Researcher: An arginine on one of the target's strands stands out, with the binder's third helix gathered around it. The target is RNA 2',3'-cyclic phosphodiesterase from Candidatus Thermoplasmatota, and the binder is a 94-residue minibinder.

Target sequence: MFAIVRLFVAVDLEYPDPLREFASRLKGTGLRVKLVEPENFHVTLRFIGEVGGEAVATIEGGLREACRGLGPFEVSLRGLGAFPRPERARVLWVAVEGKEIYELARRVNEALDGLGVPGDKKEFVAHATIARVKERPNRSALDLFEEWRGREFGRQRVSEVKLKRSTLTPRGPIYEDLVVVQLR

Starting binder: MESKFERLVRELARRAAEEIPDRSILNFLIYVIEQAGVSPSEFWDDSKEEFFENVRLDKEALIEARPELKEEIEKVFDILFELLEENYEEIKAQ

In silico complex, binder last:
């Protein structure tokens, strides 16, 4: 009998220096935020949720099939967004652009849906969370957001897809890579 | 091992499953709550009032973004508020 685990499928990203600069200036506005740690910076392709640990092997097979024939590709980190919108932001994120990351997400979701793996039916929008906001946004933060809204944060290569385990701790979630699939 | 907040989120999921039969919707809502960082111990310098106000802001934001899920969001957050209120001091002390 395997333990229950919380899983998601993701692409890890390098945290670019221009985004580090934005994050520093965001803290300088006095807005209470929790910044995403660089080692946790990623795009979620599929949220799975709680499953029995025996599902990991099935999910690994699905991921390897989804990645077959898809080699490494480039993405651009361009533009800032806010959930649900800047004036009431609870999450700040950077948009991740590239046709191949959308194709990858489609393949992953189709493969895992075909295997009966849990998920949600939300439309995929490629993005990476930068910060969680812990009060109503102030004017200084809104002005900063508008100043940086269309900014280019860089390009980077995606060469791996991962199945990650999420564990909640008092200081926030900790992620562990259970499966790493190389794009070839 | 499992923190008191982890235990709270597990209890939330168990109770919400009794009221939300669509597993995809339930999984989505639990994920959002996990990612929102609504643990009292993460923001130990907040007053209890500030903490609960932020949880309400998260609920309102999610309803704005997904109005078709309003009923499900309200059910999950009702349970979440109850569990947080019952366990606030214990989790905060952790």
């Amino acid at each position: 009998m395997f333990a229950i685990v919380r899983l998601f499928v993701a692409v890890d990203l390098e945290y670019p220096d221009p985004l580090r600069e934005f994050a520093s200036r965001l803290k300088g506005t006095g807005l209470r935020v929790k910044l995403v740690e660089p080692e946790n910076f990623h795009v979620t392709l599929r949220f799975i949720g709680e499953v029995g640990g025996e599902a990991v092997a099935t999910i690994e097979g699905g991921l390897r099939e989804a990645c077959r024939g898809l080699g490494p590709f480039e993405v651009s980190l361009r533009g800032l967004g806010a959930f649900p919108r800047p004036e009431r932001a609870r999450v700040l994120w950077v948009a991740v652009e590239g046709k191949e990351i959308y194709e990858l997400a489609r393949r992953v979701n189709e493969a895992l849906d075909g295997l009966g793996v849990p998920g949600d039916k939300k439309e995929f929008v490629a993005h990476a969370t930068i910060a969680r906001v812990k009060e109503r946004p102030n004017r200084s933060a809104l002005d900063l957001f508008e100043e940086w809204r269309g900014r280019e944060f860089g390009r980077q290569r995606v060469s791996e897809v991962k199945l990650k385990r999420s564990t909640l701790t008092p200081r926030g979630p900790i992620y562990e890579d259970l499966v790493v699939v190389q794009l070839r | 091992m499992e923190s008191k907040f982890e235990r709270l989120v597990r209890e939330l999921a168990r109770r919400a499953a009794e009221e939300i039969p669509d597993r995809s919707i339930l999984n989505f809502l639990i994920y959002v709550i996990e990612q929102a960082g609504v643990s009292p111990s993460e923001f130990w310098d907040d007053s209890k009032e500030e903490f609960f106000e932020n949880v309400r802001l998260d609920k309102e934001a999610l309803i704005e973004a997904r109005p078709e899920l309003k009923e499900e969001i309200e059910k999950v957050f009702d349970i979440l508020f109850e569990l947080l209120e019952e366990n606030y001091e214990e989790i905060k002390a952790q």

Modeller: That is the target's Arg90, met by the binder's Asn54, Leu57, Asp58 and Ala61. The binder's first helix lies against target Leu168, and its second against target Phe47. Every structure and effect on binding here comes from computation, not measurement.

Researcher: What does Phe28Tyr+Asp58Asn+Ala61Leu do to the starting binder?

Modeller: It is predicted to diminish binding sharply, leaving no reliable bound arrangement. Originally, binder Phe28 rests on target Asp120 and, in helix 3, Asp58 forms a salt bridge with target Arg90 while Ala61 sits against target Pro84 and Arg90. Lost charge or added bulk could be responsible, but this trial cannot separate them.

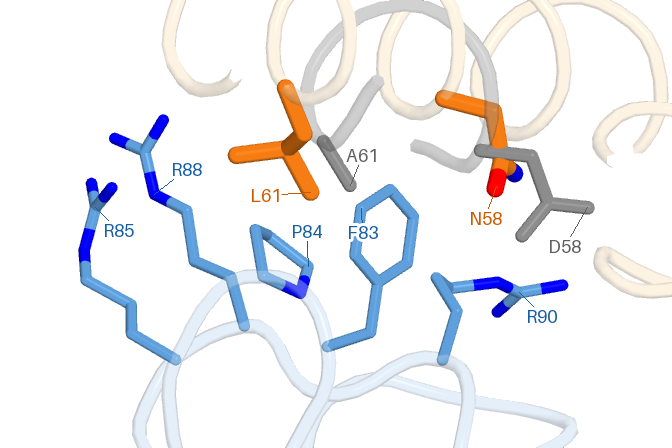
Ala61Leu and Asp58Asn near target Pro84 and Arg90, with old side chains gray, new ones orange and target residues blue. Only one of the repeated predictions is pictured each time, with dashes for its possible hydrogen bonds; the discussion ignores those that don't recur across predictions.

Researcher: How about Val9Gln, in helix 1?

Modeller: Predicted binding diminishes greatly. Valine lies against target Leu168, whereas glutamine finds no lasting partner. The binder shifts, losing contacts that include its Ser3 with target Pro170. A longer, polar side chain probably suits this hydrophobic spot poorly.

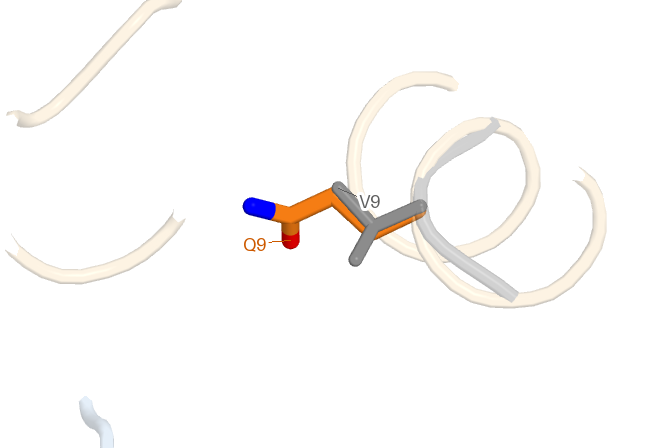
Val9Gln, with the old binder overlaid on the new pose and no target residue close enough to draw.

Researcher: And Ser3Lys+Asn54Ala+Glu64Gln?

Modeller: Together they are predicted to diminish binding severely, and the binder has no dependable placement. Beforehand, its Ser3 touches target Pro170, Asn54 hydrogen-bonds to target Arg90 and the Lys134 backbone, and Glu64 pairs with target Arg85 and Arg88. Alanine cannot make side-chain hydrogen bonds and glutamine lacks the charge, but neither can be blamed individually.

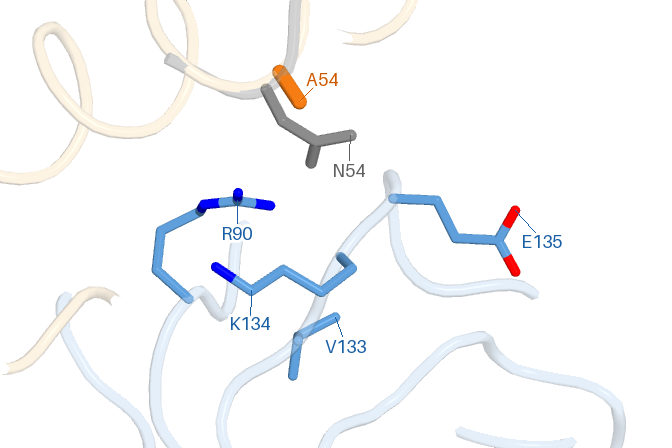
Asn54Ala overlaid on the earlier pose, beside target Arg90, Val133, Lys134 and Glu135.

Researcher: What happens with Asp58Asn alone?

Modeller: Even by itself, it is predicted to diminish binding greatly. The salt bridge to target Arg90 dwindles to a glancing contact, and binder Ala36 and Gly37 lose their backbone hydrogen bonds to target Lys134. Asparagine is nearly the same size as aspartate, so the negative charge seems to be what counts.

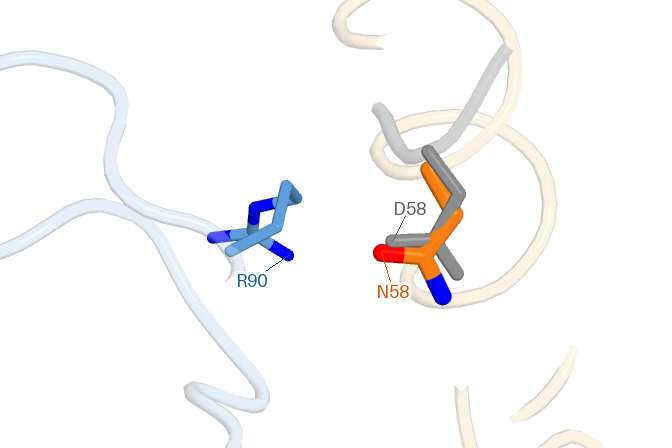
Asp58Asn beside target Arg90.

Researcher: What about Glu53Ile, also in helix 3?

Modeller: The prediction is diminished binding. Glutamate forms a salt bridge with target Arg136, while isoleucine holds on to nothing, and the same backbone bonds to target Lys134 disappear. A hydrocarbon side chain presumably offers little to this charged loop.

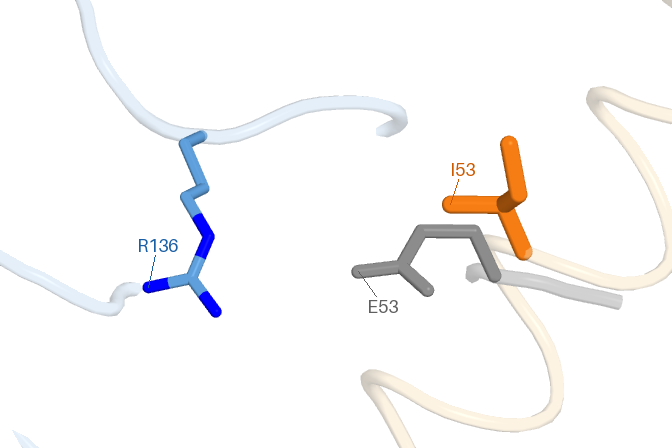
Glu53Ile beside target Arg136.

Researcher: How does Glu6Gln fare?

Modeller: This replacement is expected to diminish binding. In helix 1, glutamate lies against target Leu168, but glutamine only grazes target Arg6 and Glu50. The binder moves, and its Val9 leaves that leucine too. The charge may help position the helix, though Glu6 has no salt bridge in the starting model to support that reading.

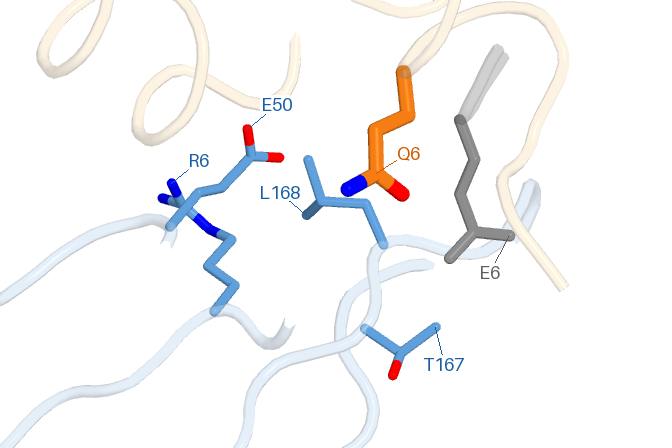
Glu6Gln near target Arg6, Glu50, Thr167 and Leu168.

Researcher: And Leu62Trp, in helix 3?

Modeller: Predicted binding stays about the same. Leucine hardly reaches target Phe83, and tryptophan settles against it. However, binder Ala61 leaves target Arg90, and binder Asn27 loses its hydrogen bond to the target's Ile48 backbone, perhaps cancelling the gain. The starting binder remains the best design so far.

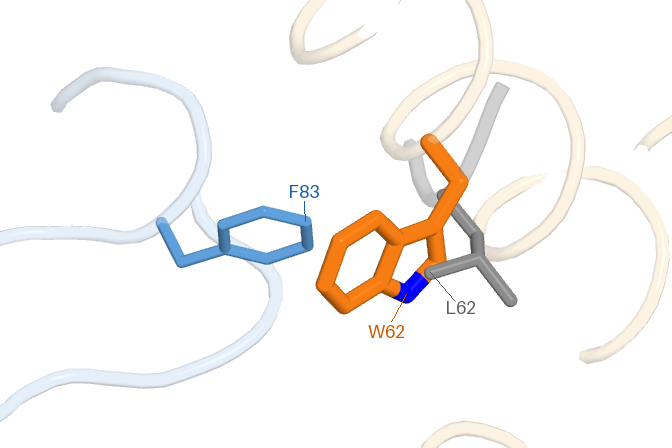
Leu62Trp beside target Phe83.

Researcher: What comes of Glu6Asn+Arg23Glu+Leu57Phe?

Modeller: Binding is predicted to diminish steeply. Binder Asn6 keeps the contact with target Leu168 and adds a hydrogen bond to its backbone. Phe57 adds target Arg88 to leucine's partners, Arg90 and Arg136, while position 23 has no stable partner before or after. Yet the pose shifts, binder Arg10 loses its salt bridge to target Glu50, and binder Glu34 comes near that same negative charge. Local gains can accompany a poorer overall fit.

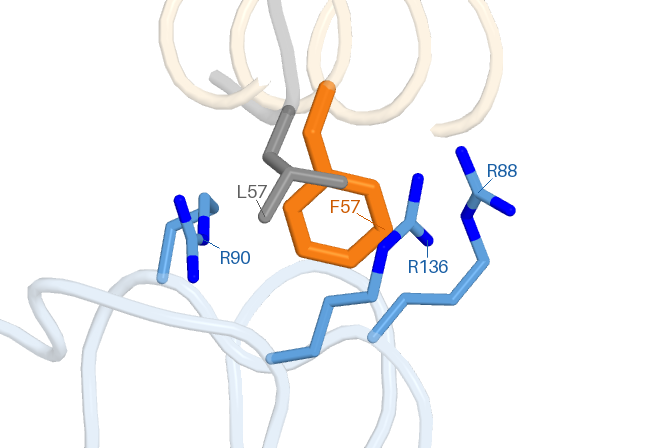
Leu57Phe among target Arg88, Arg90 and Arg136.

Researcher: What does Tyr31Asn do in helix 2?

Modeller: It is predicted to diminish binding drastically, with no trustworthy pose remaining. The tyrosine ring lies against target Phe47. Small, polar asparagine cannot supply that broad surface, which suggests the aromatic contact anchors the binder.

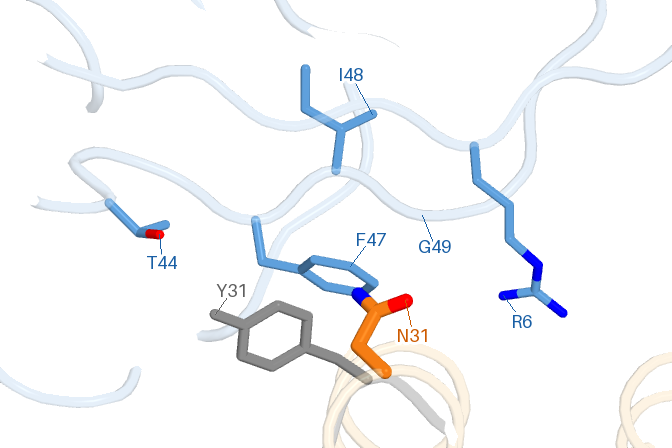
Tyr31Asn overlaid on the earlier pose, near target Arg6, Thr44, Phe47, Ile48 and Gly49.

Researcher: And Arg23Glu by itself, in the same helix?

Modeller: Predicted binding diminishes sharply. Neither side chain has a persistent target partner, so direct contacts don't explain it. Elsewhere, binder Ala36 and Gly37 lose their bonds to target Lys134, while binder Glu42 gains one. Repulsion from nearby target Glu50 is one possible cause. This replacement could also account for the loss in the combination containing it.

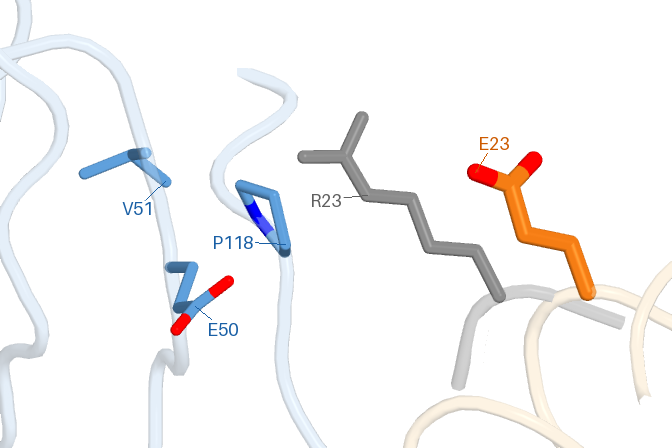
Arg23Glu near target Glu50, Val51 and Pro118.

Researcher: How about Ser41Ala, in the loop after helix 2?

Modeller: Binding is expected to be essentially unchanged. Serine brushes target Pro170 and alanine sits against it more fully, apparently too small a difference to matter. The replacement is not kept.

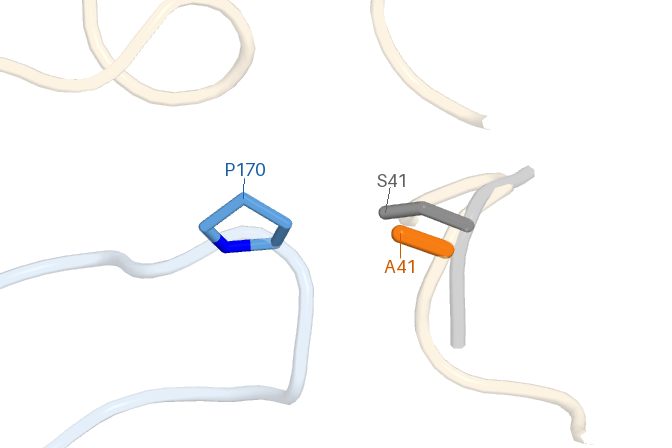
Ser41Ala beside target Pro170.

Researcher: What about Ala36Asp+Ala61Tyr+Leu62Trp?

Modeller: That set is predicted to diminish binding heavily, and no convincing complex forms. Beforehand, binder Ala36 bonds through its backbone to target Lys134, Ala61 nestles against target Pro84 and Arg90, and Leu62 skims target Phe83. Leu62Trp alone is neutral, so suspicion falls on the alanine replacements, or on crowding between neighbouring rings.

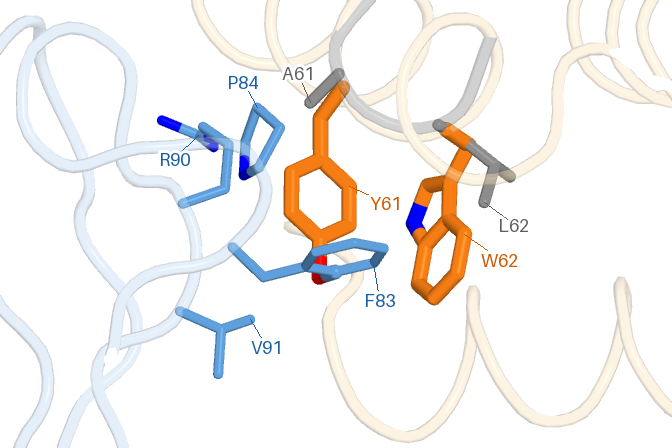
Ala61Tyr and Leu62Trp near target Phe83, Pro84, Arg90 and Val91.

Researcher: What does Phe5His do in helix 1?

Modeller: It is predicted to boost binding. Phenylalanine touches only target Leu168, whereas histidine also reaches Thr169 and Pro170. Binder Glu6 and Val9 leave that leucine and Ser3 leaves the proline, but Glu6 meets target Thr167, and binder Glu34 gains a hydrogen bond to target Ser166. A smaller, more polar ring may fit better where this target strand turns into a loop. This becomes the best design so far.

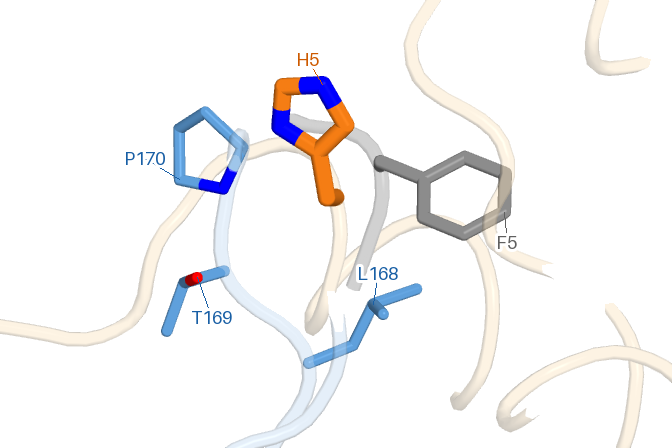
Phe5His against target Leu168, Thr169 and Pro170.

Researcher: And Val38Ile+Trp44Asp+Leu57Met on top of that?

Modeller: The prediction is a further boost to binding. In the binder's loop, Ile38 rests on target Leu168, which valine scarcely reaches, while position 44 has no lasting target contact either way. In helix 3, Met57 keeps leucine's contact with target Arg90 and adds Glu135. Extra reach and methionine's flexibility plausibly help, though no single replacement can take the credit. All three are carried forward into the best design so far.

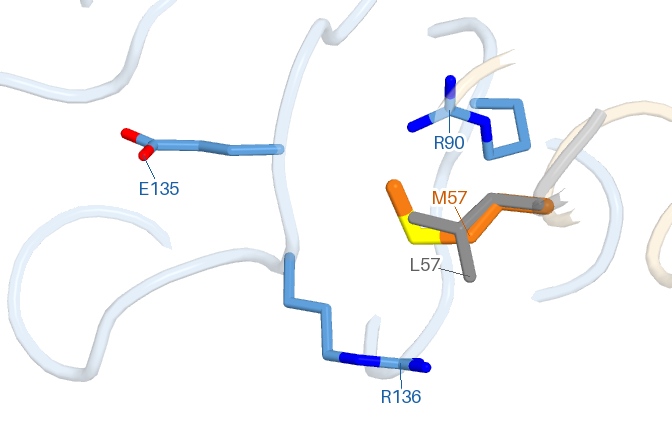
Leu57Met near target Arg90, Glu135 and Arg136.

Researcher: What happens with His5Phe+Ile38Val+Met57Leu?

Modeller: These reversions are predicted to diminish binding. Binder position 5 loses target Thr169 and Pro170, position 38 loses Leu168, and position 57 loses Glu135. Binder Glu6 and Val9 settle back against target Leu168, apparently without making up the difference. Asp44 stays, so it cannot sustain the gains alone, but the reversions are not separated from one another.

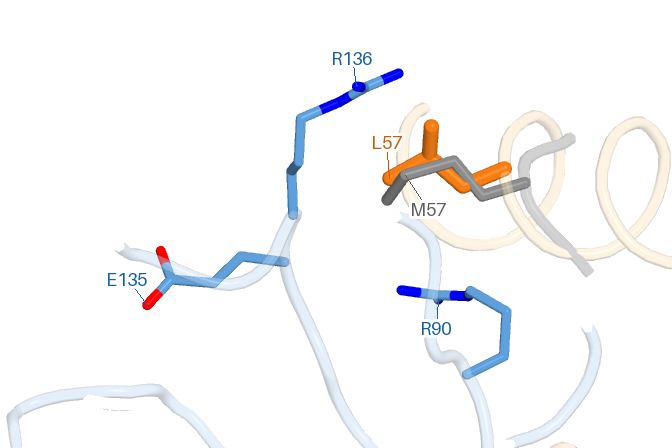
Met57Leu near target Arg90, Glu135 and Arg136.

Researcher: Which design comes out best overall?

Modeller: The starting binder with Phe5His+Val38Ile+Trp44Asp+Leu57Met. Its interface is modelled with confidence, and it is predicted to bind better than the start.

Final binder: MESKHERLVRELARRAAEEIPDRSILNFLIYVIEQAGISPSEFDDDSKEEFFENVRMDKEALIEARPELKEEIEKVFDILFELLEENYEEIKAQ

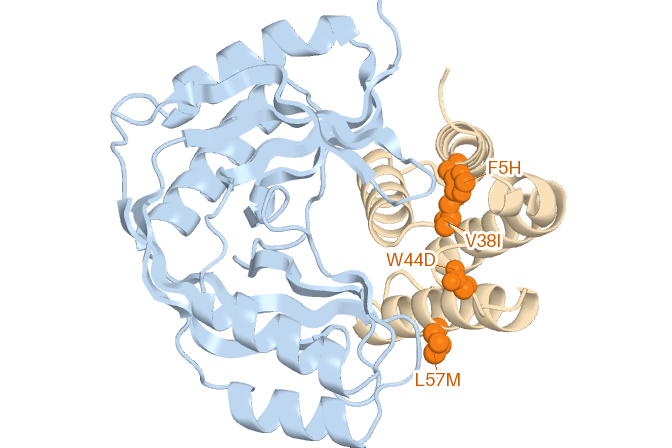
The whole final complex, with the target pale blue, the binder pale orange and side chains that differ from the start as orange spheres.

Researcher: So what does this target want from a binder?

Modeller: The predictions favor acidic side chains facing its basic ones: binder Asp58 at target Arg90 and, in the starting design, Glu53 at target Arg136. They also favor an aromatic ring at binder position 31. In the final model, that tyrosine lies against target Phe8 and Phe47 and hydrogen-bonds to Thr44.

Along target Leu168 to Pro170, they prefer histidine to phenylalanine at binder position 5 and, judging from the starting design, glutamate at 6 and valine at 9 over glutamine. Binder Ile38 and Met57 are favored only as part of a group. Binder Asn54, Glu64 and the small alanines at 36 and 61 look worth keeping, though none is tested alone.

The predictions argue against neutralizing binder Asp58, replacing the ring at 31 with a small polar group, or making position 23 acidic. Added contact with target Phe83 from position 62, or with Pro170 from position 41, brings no predicted gain by itself.